The target was an AcrR family transcriptional regulator from Micrococcales.

Target sequence: MSLIKDDGNDADAPEPDAPAPKHRRRGEDLEIALLDAAWEEFKAVGFYDLTIDAVAQRAGTSRAVLYRRWPGKVELVAAAARHVILKGRGPAPEPTGSLREDLIEMMRWANRTDVRTLIDATQHVGIYLAGEGLTFADIRQLFMQGRPVRSFSPIELAVQRGEVDPRNVTARTASLPFDLFRHEVILNAQPLSDETINEIVDDIVLPLLTRKRDDA

Starting nanobody, numbered sequentially along the chain: QVQLQESGGGLVQAGGSLRLSCAASGHTDDIASMGWFRQAPGKEREFVGAIDWLDGETSYADSVKDRFTISRDNAKNTVYLEMNNLKPEDTAVYYCAARVQGFGFDGFSYVKYYWGQGTQVTVSS

Computed backbone of the complex, before any changes:
Amino acid sequence: MSLIKDDGNDADAPEPDAPAPKHRRRGEDLEIALLDAAWEEFKAVGFYDLTIDAVAQRAGTSRAVLYRRWPGKVELVAAAARHVILKGRGPAPEPTGSLREDLIEMMRWANRTDVRTLIDATQHVGIYLAGEGLTFADIRQLFMQGRPVRSFSPIELAVQRGEVDPRNVTARTASLPFDLFRHEVILNAQPLSDETINEIVDDIVLPLLTRKRDDA
Amino acid sequence: QVQLQESGGGLVQAGGSLRLSCAASGHTDDIASMGWFRQAPGKEREFVGAIDWLDGETSYADSVKDRFTISRDNAKNTVYLEMNNLKPEDTAVYYCAARVQGFGFDGFSYVKYYWGQGTQVTVSS
Repeated sequence: MSLIKDDGNDADAPEPDAPAPKHRRRGEDLEIALLDAAWEEFKAVGFYDLTIDAVAQRAGTSRAVLYRRWPGKVELVAAAARHVILKGRGPAPEPTGSLREDLIEMMRWANRTDVRTLIDATQHVGIYLAGEGLTFADIRQLFMQGRPVRSFSPIELAVQRGEVDPRNVTARTASLPFDLFRHEVILNAQPLSDETINEIVDDIVLPLLTRKRDDA
Repeated sequence: QVQLQESGGGLVQAGGSLRLSCAASGHTDDIASMGWFRQAPGKEREFVGAIDWLDGETSYADSVKDRFTISRDNAKNTVYLEMNNLKPEDTAVYYCAARVQGFGFDGFSYVKYYWGQGTQVTVSS
């Protein structure tokens, strides 16, 4: 059962001169299946009892296929957690031309992840990995090693059109909208209300990012 | 952390051309885009143009879009700014910027800019 590579579903039956990105169909489908299997194994047995062998068995593939993509179970579980958070959200919203509206719509988009899934993927995974000596910053770095998600950045677009001075954009200010989002989910175990989203954006994030610099 | 090294600045007469380059080194795997900003004395640092590292899509400030061209060499982690038909108003320090974007542990993205030290472009009348 080690022949999951080249499933028939990735044959691209209609067109041999198919559009780019061609490798996306085959590699992406396999990666999704491996990450789903890893997440199901994590939910079934937890991080401590999870093994690469058990994930491979659940996915119908070999250890070698998994090790080619993830060096160990820390990296695999982090990638699986990232995957399930994004899977629950669906497609990211289109840009609106307004920093305010873009931030609001991105927070509404983030609200689409089921709250239990979000807590499991963020807090419960984090607790187990902290037991392995990792900080949340280390775990965030592992998330950065995942497959890039093609989404717009409201802050980058605002910088480009002159709405935000790029010197206002730091690691703190750029992460703050979603740091506050995560805090609310953890605190209340509920999706954020529109009122809370508007307060975060209007009372905190916008004034901070759009402030004028003294030498302007 | 990402280190950026600009080159190619200098003095040019109005109507002339310059090409700036910027090489990124260090921890470059998470670069989402690279681009250019400029700052004239007494003015805010303003966006000039950028190129997306995944699909190569470019964007430009309105004031430069028909005269400036951004290109990239992903193998060298280098971005170029070709500036044509230069005007005295283009006189500024030009800063290379690399935008890093990623997901944290909780799946939310973050954005960070890395900056070069800048290179002077002076356009004489």

All structures and binding effects here were predicted from computer models, not measured.

## Mutant 1: R99A

The binder's R99, in CDR3, packed against target E156 and formed a salt bridge with it. Should the binder carry R99A, the prediction ran, its affinity would rise sharply, so this became the working design. Alanine still touched E156, and binder S33 and A50 gained contact with target F152. Removing the long side chain probably let the surfaces settle closer, outweighing the lost salt bridge.

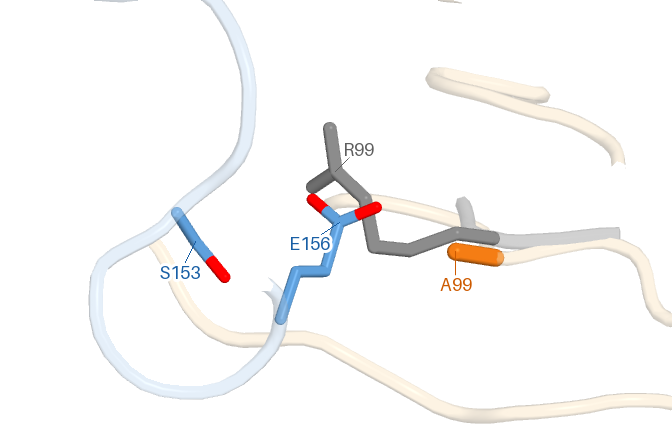
R99A beside target S153 and E156, with the old side chain gray, the new one orange and target residues blue. Here and below, any dashes link polar atoms that lie close in one sampled model; a bond that most other predictions lack is treated as absent in the text.

## Mutant 2: D30Y+E57N+G104T

Binder D30 (CDR1) lay against target M144 and E57 (CDR2) against F152, while G104 (CDR3) grazed F143. With these edits, predicted binding came out stronger, and all three were carried forward. Y30 kept the M144 contact, N57 only brushed F152, and T104 lightly met target R82, S175, D179 and R182. Binder F108 also gained target W109. Shedding carboxylates beside hydrophobic residues may have helped, but no single edit could be credited.

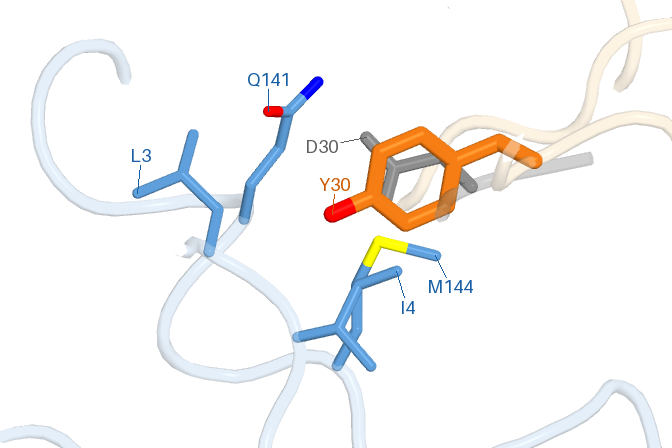
D30Y with target L3, I4, Q141 and M144.

## Mutant 3: S33Y+F103I+Y110P

Binder S33 (CDR1) touched target F152 and hydrogen-bonded to E156. In CDR3, F103 rested on target M144, and Y110 on A171, A174 and S175. If these edits were made, binding would probably be severely compromised. No reliable pose emerged. Tyrosine may have crowded the serine's site, or proline may have distorted the loop.

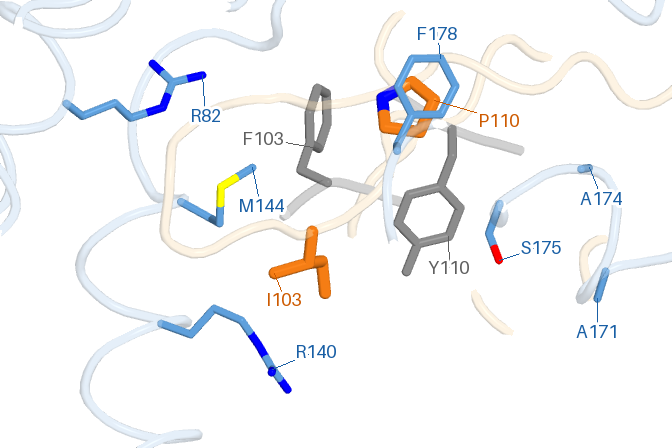
Y110P and F103I near target M144, A171, A174 and S175.

## Mutant 4: V111Y

Binder V111, in CDR3, sat against target E156. V111Y was worth a look because it greatly impaired predicted binding. The tyrosine reached target S153 as well as E156, while binder T104 gained target F178 and binder F105 gained A121. These added contacts did not explain the loss, though the ring may have been too bulky here.

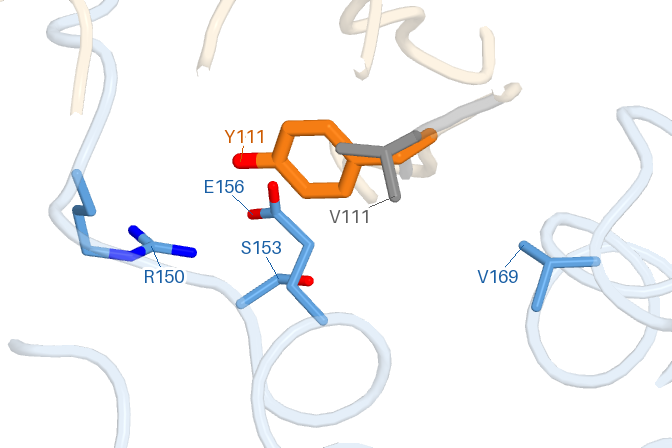
V111Y among target R150, S153, E156 and V169.

## Mutant 5: F105V+D106Q+Y113G

In CDR3, F105 packed against target F136 and F143, and Y113 covered V159, P166 and V169. Binder D106 made a salt bridge to target R182 and a backbone hydrogen bond to R89. Should the binder carry these edits, its affinity was expected to fall steeply. The model could not place it with confidence. Two aromatic rings and a charge went together, and any could have mattered.

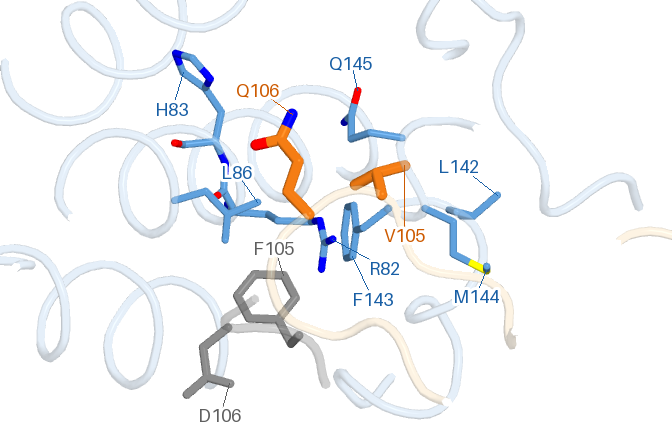
F105V and D106Q laid onto the earlier design's pose, near target R82, L86 and F143.

## Mutant 6: F103I

Here the binder's F103, which rested on target M144, was edited alone. With F103I, predicted binding came out about equal to that of the working design, which was retained. Isoleucine kept the M144 contact, so a hydrophobic side chain seemed sufficient. This pointed to S33Y, Y110P or the combination as the trouble in mutant 3.

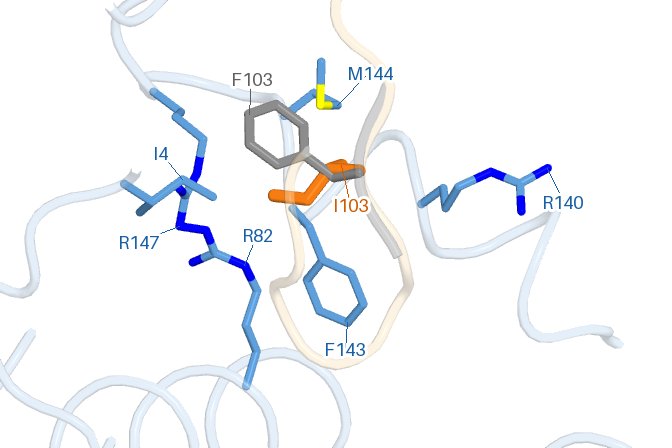
F103I near target R140, F143, M144 and R147.

## Mutant 7: S33Y+A50V+Y110F

Binder S33 and A50 (CDR2) both met target F152, with S33 also bonded to E156, and Y110 lay along target A171, A174 and S175. If these edits were made, binding would probably suffer badly. There was no dependable pose. Larger side chains may not have fitted against F152, and S33Y was shared with mutant 3, but both mutants also altered Y110.

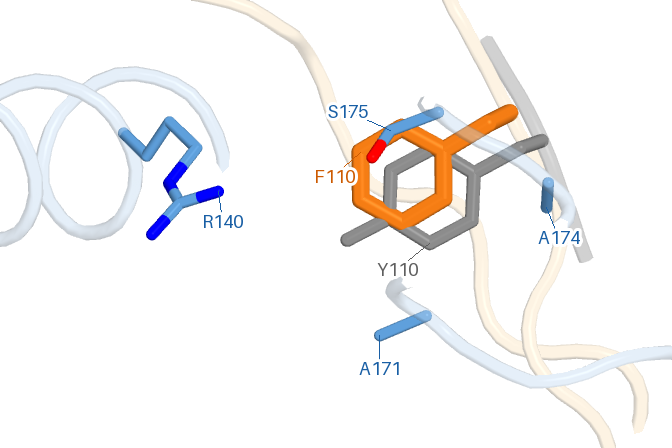
Y110F with target R140, A171, A174 and S175.

## Mutant 8: Y30D

This edit restored the original aspartate where binder Y30 leaned on target M144. The reversion was informative because it left predicted binding essentially unmoved, and Y30 stayed. Aspartate only skimmed target M144 and R147, while binder K112 gained target A171. The benefit in mutant 2 therefore probably came from E57N, G104T or both.

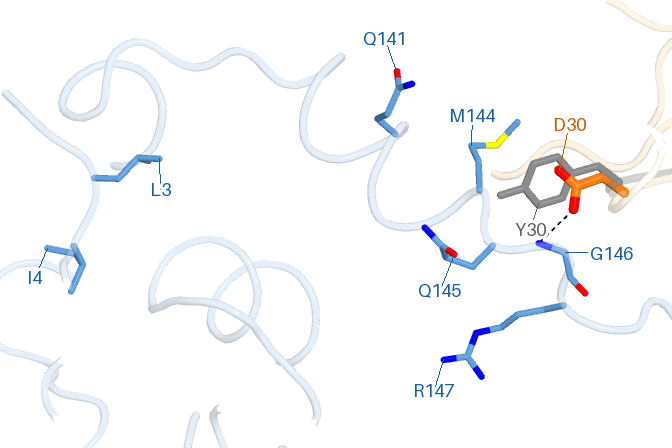
Y30D near target Q141, M144 and R147.

## Mutant 9: Y30H+Y113N

Binder Y30 contacted target M144, and Y113 covered V159, P166 and V169. Should the binder carry both edits, its modelled affinity would drop a long way. No trustworthy pose was found. Since position 30 had tolerated aspartate, Y113N was the likelier cause, as a small polar amide would cover that hydrophobic patch poorly.

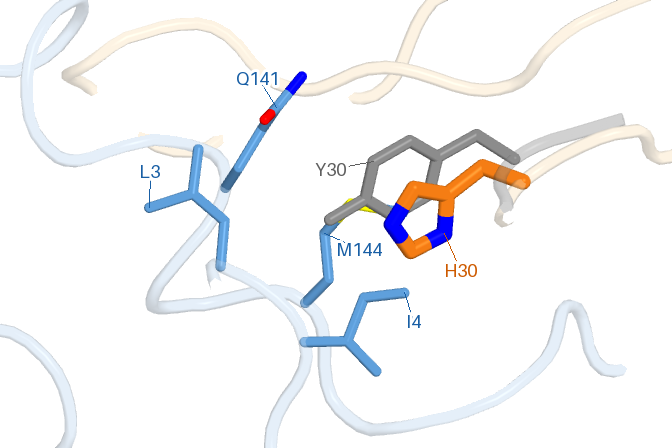
Y30H laid onto the earlier design's pose, near target L3, I4, Q141 and M144.

## Mutant 10: D52E+L54K

In CDR2, D52 packed against target S151 and F152, whereas L54 had no consistent partner. With both edits, computed binding came out weaker than for the working design. E52 lost steady contact and K54 just reached target R150, although binder F105 gained target I139. The longer acid may have fitted poorly, or the lysine may have been repelled by R150.

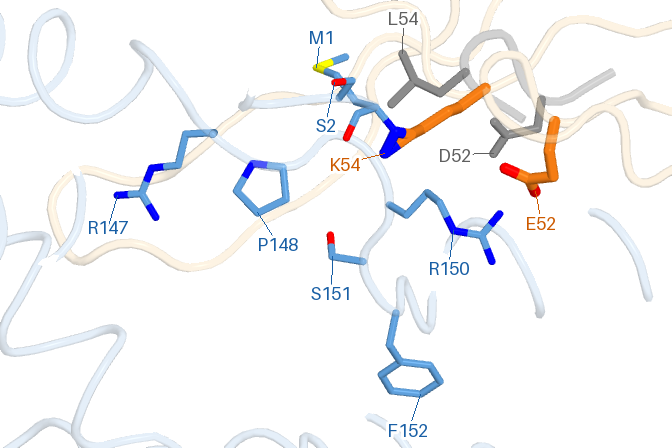
D52E and L54K beside target R150, S151 and F152.

## Mutant 11: F105K

The binder's F105 nestled against target F136 and F143. If F105K were made, binding would probably be heavily compromised. Lysine hardly reached F136, and the pose moved. Binder Y30 left target M144, and binder D106 and F108 lost their hydrogen bond and packing, respectively, with target R89. The ring had probably anchored the loop in a hydrophobic site ill suited to a charge.

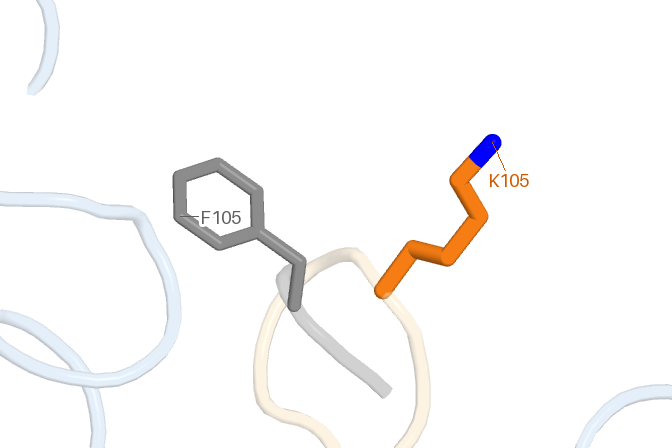
F105K, with the old binder laid onto the new pose and no target residue close enough to draw.

## Mutant 12: D29S+G107R

Binder D29 (CDR1) had no stable contact, while G107 (CDR3) passed lightly over target R82, L86, R89 and W109. The pair deserved attention because it sharply reduced predicted binding. S29 remained free, R107 only grazed L86, and the binder shifted. Its T104 gained target F178, but A99 left E156 and D106 lost its salt bridge to R182. G107R was the likelier cause, bringing bulk and positive charge close to target arginines.

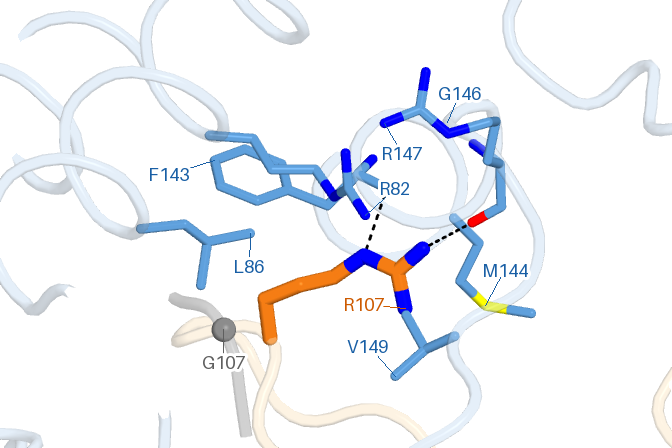
G107R near target R82, L86, F143 and R147.

## Mutant 13: S59D

Binder S59, in CDR2, hydrogen-bonded to target Q160. Should the binder carry S59D, its affinity was predicted to fall markedly. Aspartate made only glancing contact with Q160. Binder S33 and D52 lost target F152, and A99 lost E156. New links from binder D55, F105 and S109 to target R150, I139 and S151, respectively, did not compensate. This spot apparently preferred a neutral hydroxyl to a carboxylate.

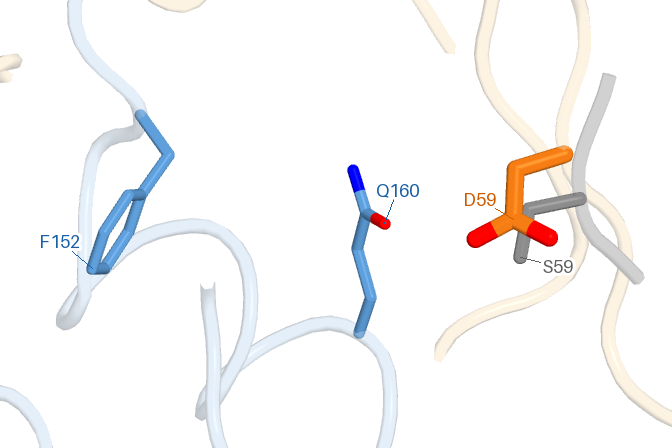
S59D with target F152 and Q160.

## Mutant 14: F105V+V111H+Y113V

Binder F105 met target F136 and F143, V111 met E156, and Y113 met V159, P166 and V169. With these edits, predicted binding came out far weaker than for the working design. The pose was too uncertain to interpret. The valines were hydrophobic but perhaps too small to replace rings, and histidine may have crowded position 111.

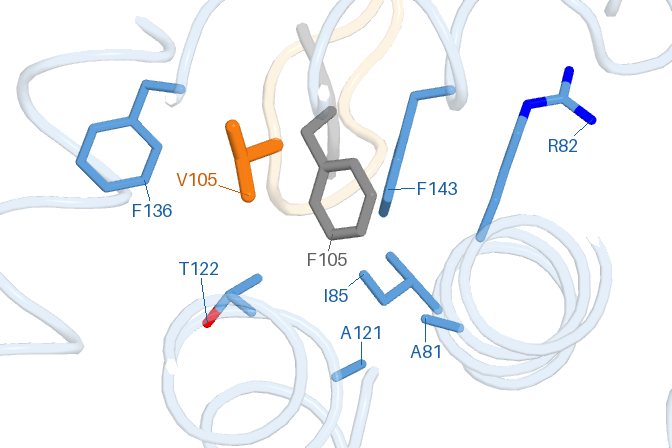
F105V among target A81, I85, A121, T122, F136 and F143.

## Mutant 15: G102Y+K112E

In CDR3, G102 made no steady contact and K112 brushed target V169 and A171. If both edits were made, binding would probably be improved, and they were kept. Y102 lightly touched target R140 and M144, and E112 packed against T170 and A171. Binder F103 gained target F143 and binder F105 gained I85 and A121, while binder F108 gave up R89 and W109. The loop seemed to have reseated around F105, though neither edit was tested alone.

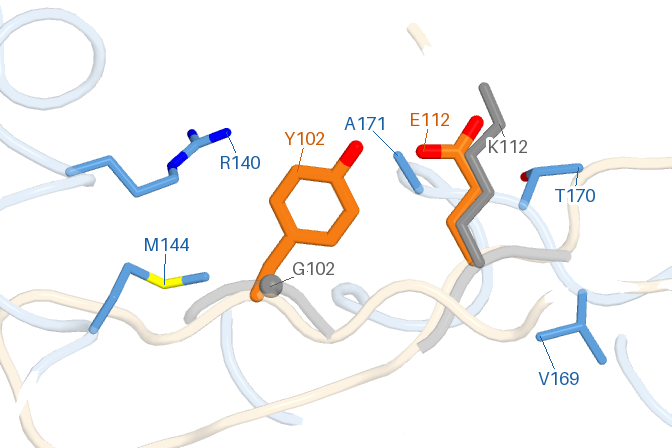
K112E and G102Y with target R140, M144, V169, T170 and A171.

## What the target wants

Mutant 15 was the best overall, with a confidently modelled interface and much stronger predicted binding than the start. It carried D30Y+E57N+R99A+G102Y+G104T+K112E.

Final sequence: QVQLQESGGGLVQAGGSLRLSCAASGHTDYIASMGWFRQAPGKEREFVGAIDWLDGNTSYADSVKDRFTISRDNAKNTVYLEMNNLKPEDTAVYYCAAAVQYFTFDGFSYVEYYWGQGTQVTVSS

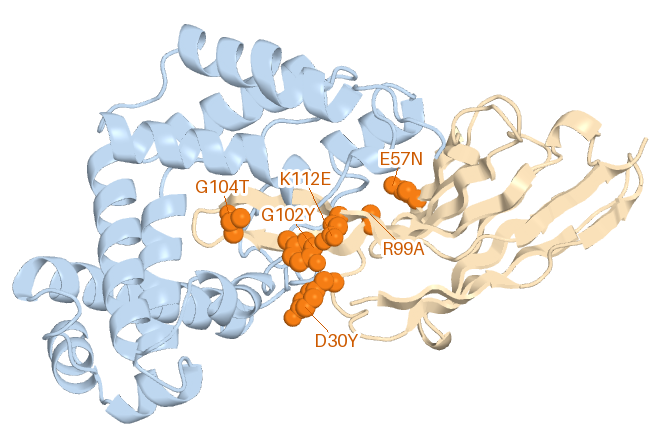
The final complex, with the target pale blue, the binder pale orange and side chains that differ from the start as orange spheres.

The predictions favored a CDR3 that laid aromatic rings on the target's hydrophobic surfaces. Binder F105 sat among target I85, A121, F136 and F143, and binder Y113 covered V159, P166 and V169. Every mutant that replaced either fared much worse, though only F105K did so in isolation. Binder F108 and Y110 both packed against target F178, and binder D106 supplied an acid for target R182.

Around target F152, E156 and Q160, the models preferred compact binder residues: alanine at 99, valine at 111 and a hydrogen-bonding serine at 59. Less directly, they supported keeping S33, A50 and D52 there, and glycine at 107 beside the target's arginines. Binder positions 30 and 103 were more forgiving.

The predictions argued against positive charge at 105 and probably 107, an acid at 59, and bulk at 99 or 111, even when the larger side chain offered a salt bridge or extra contacts.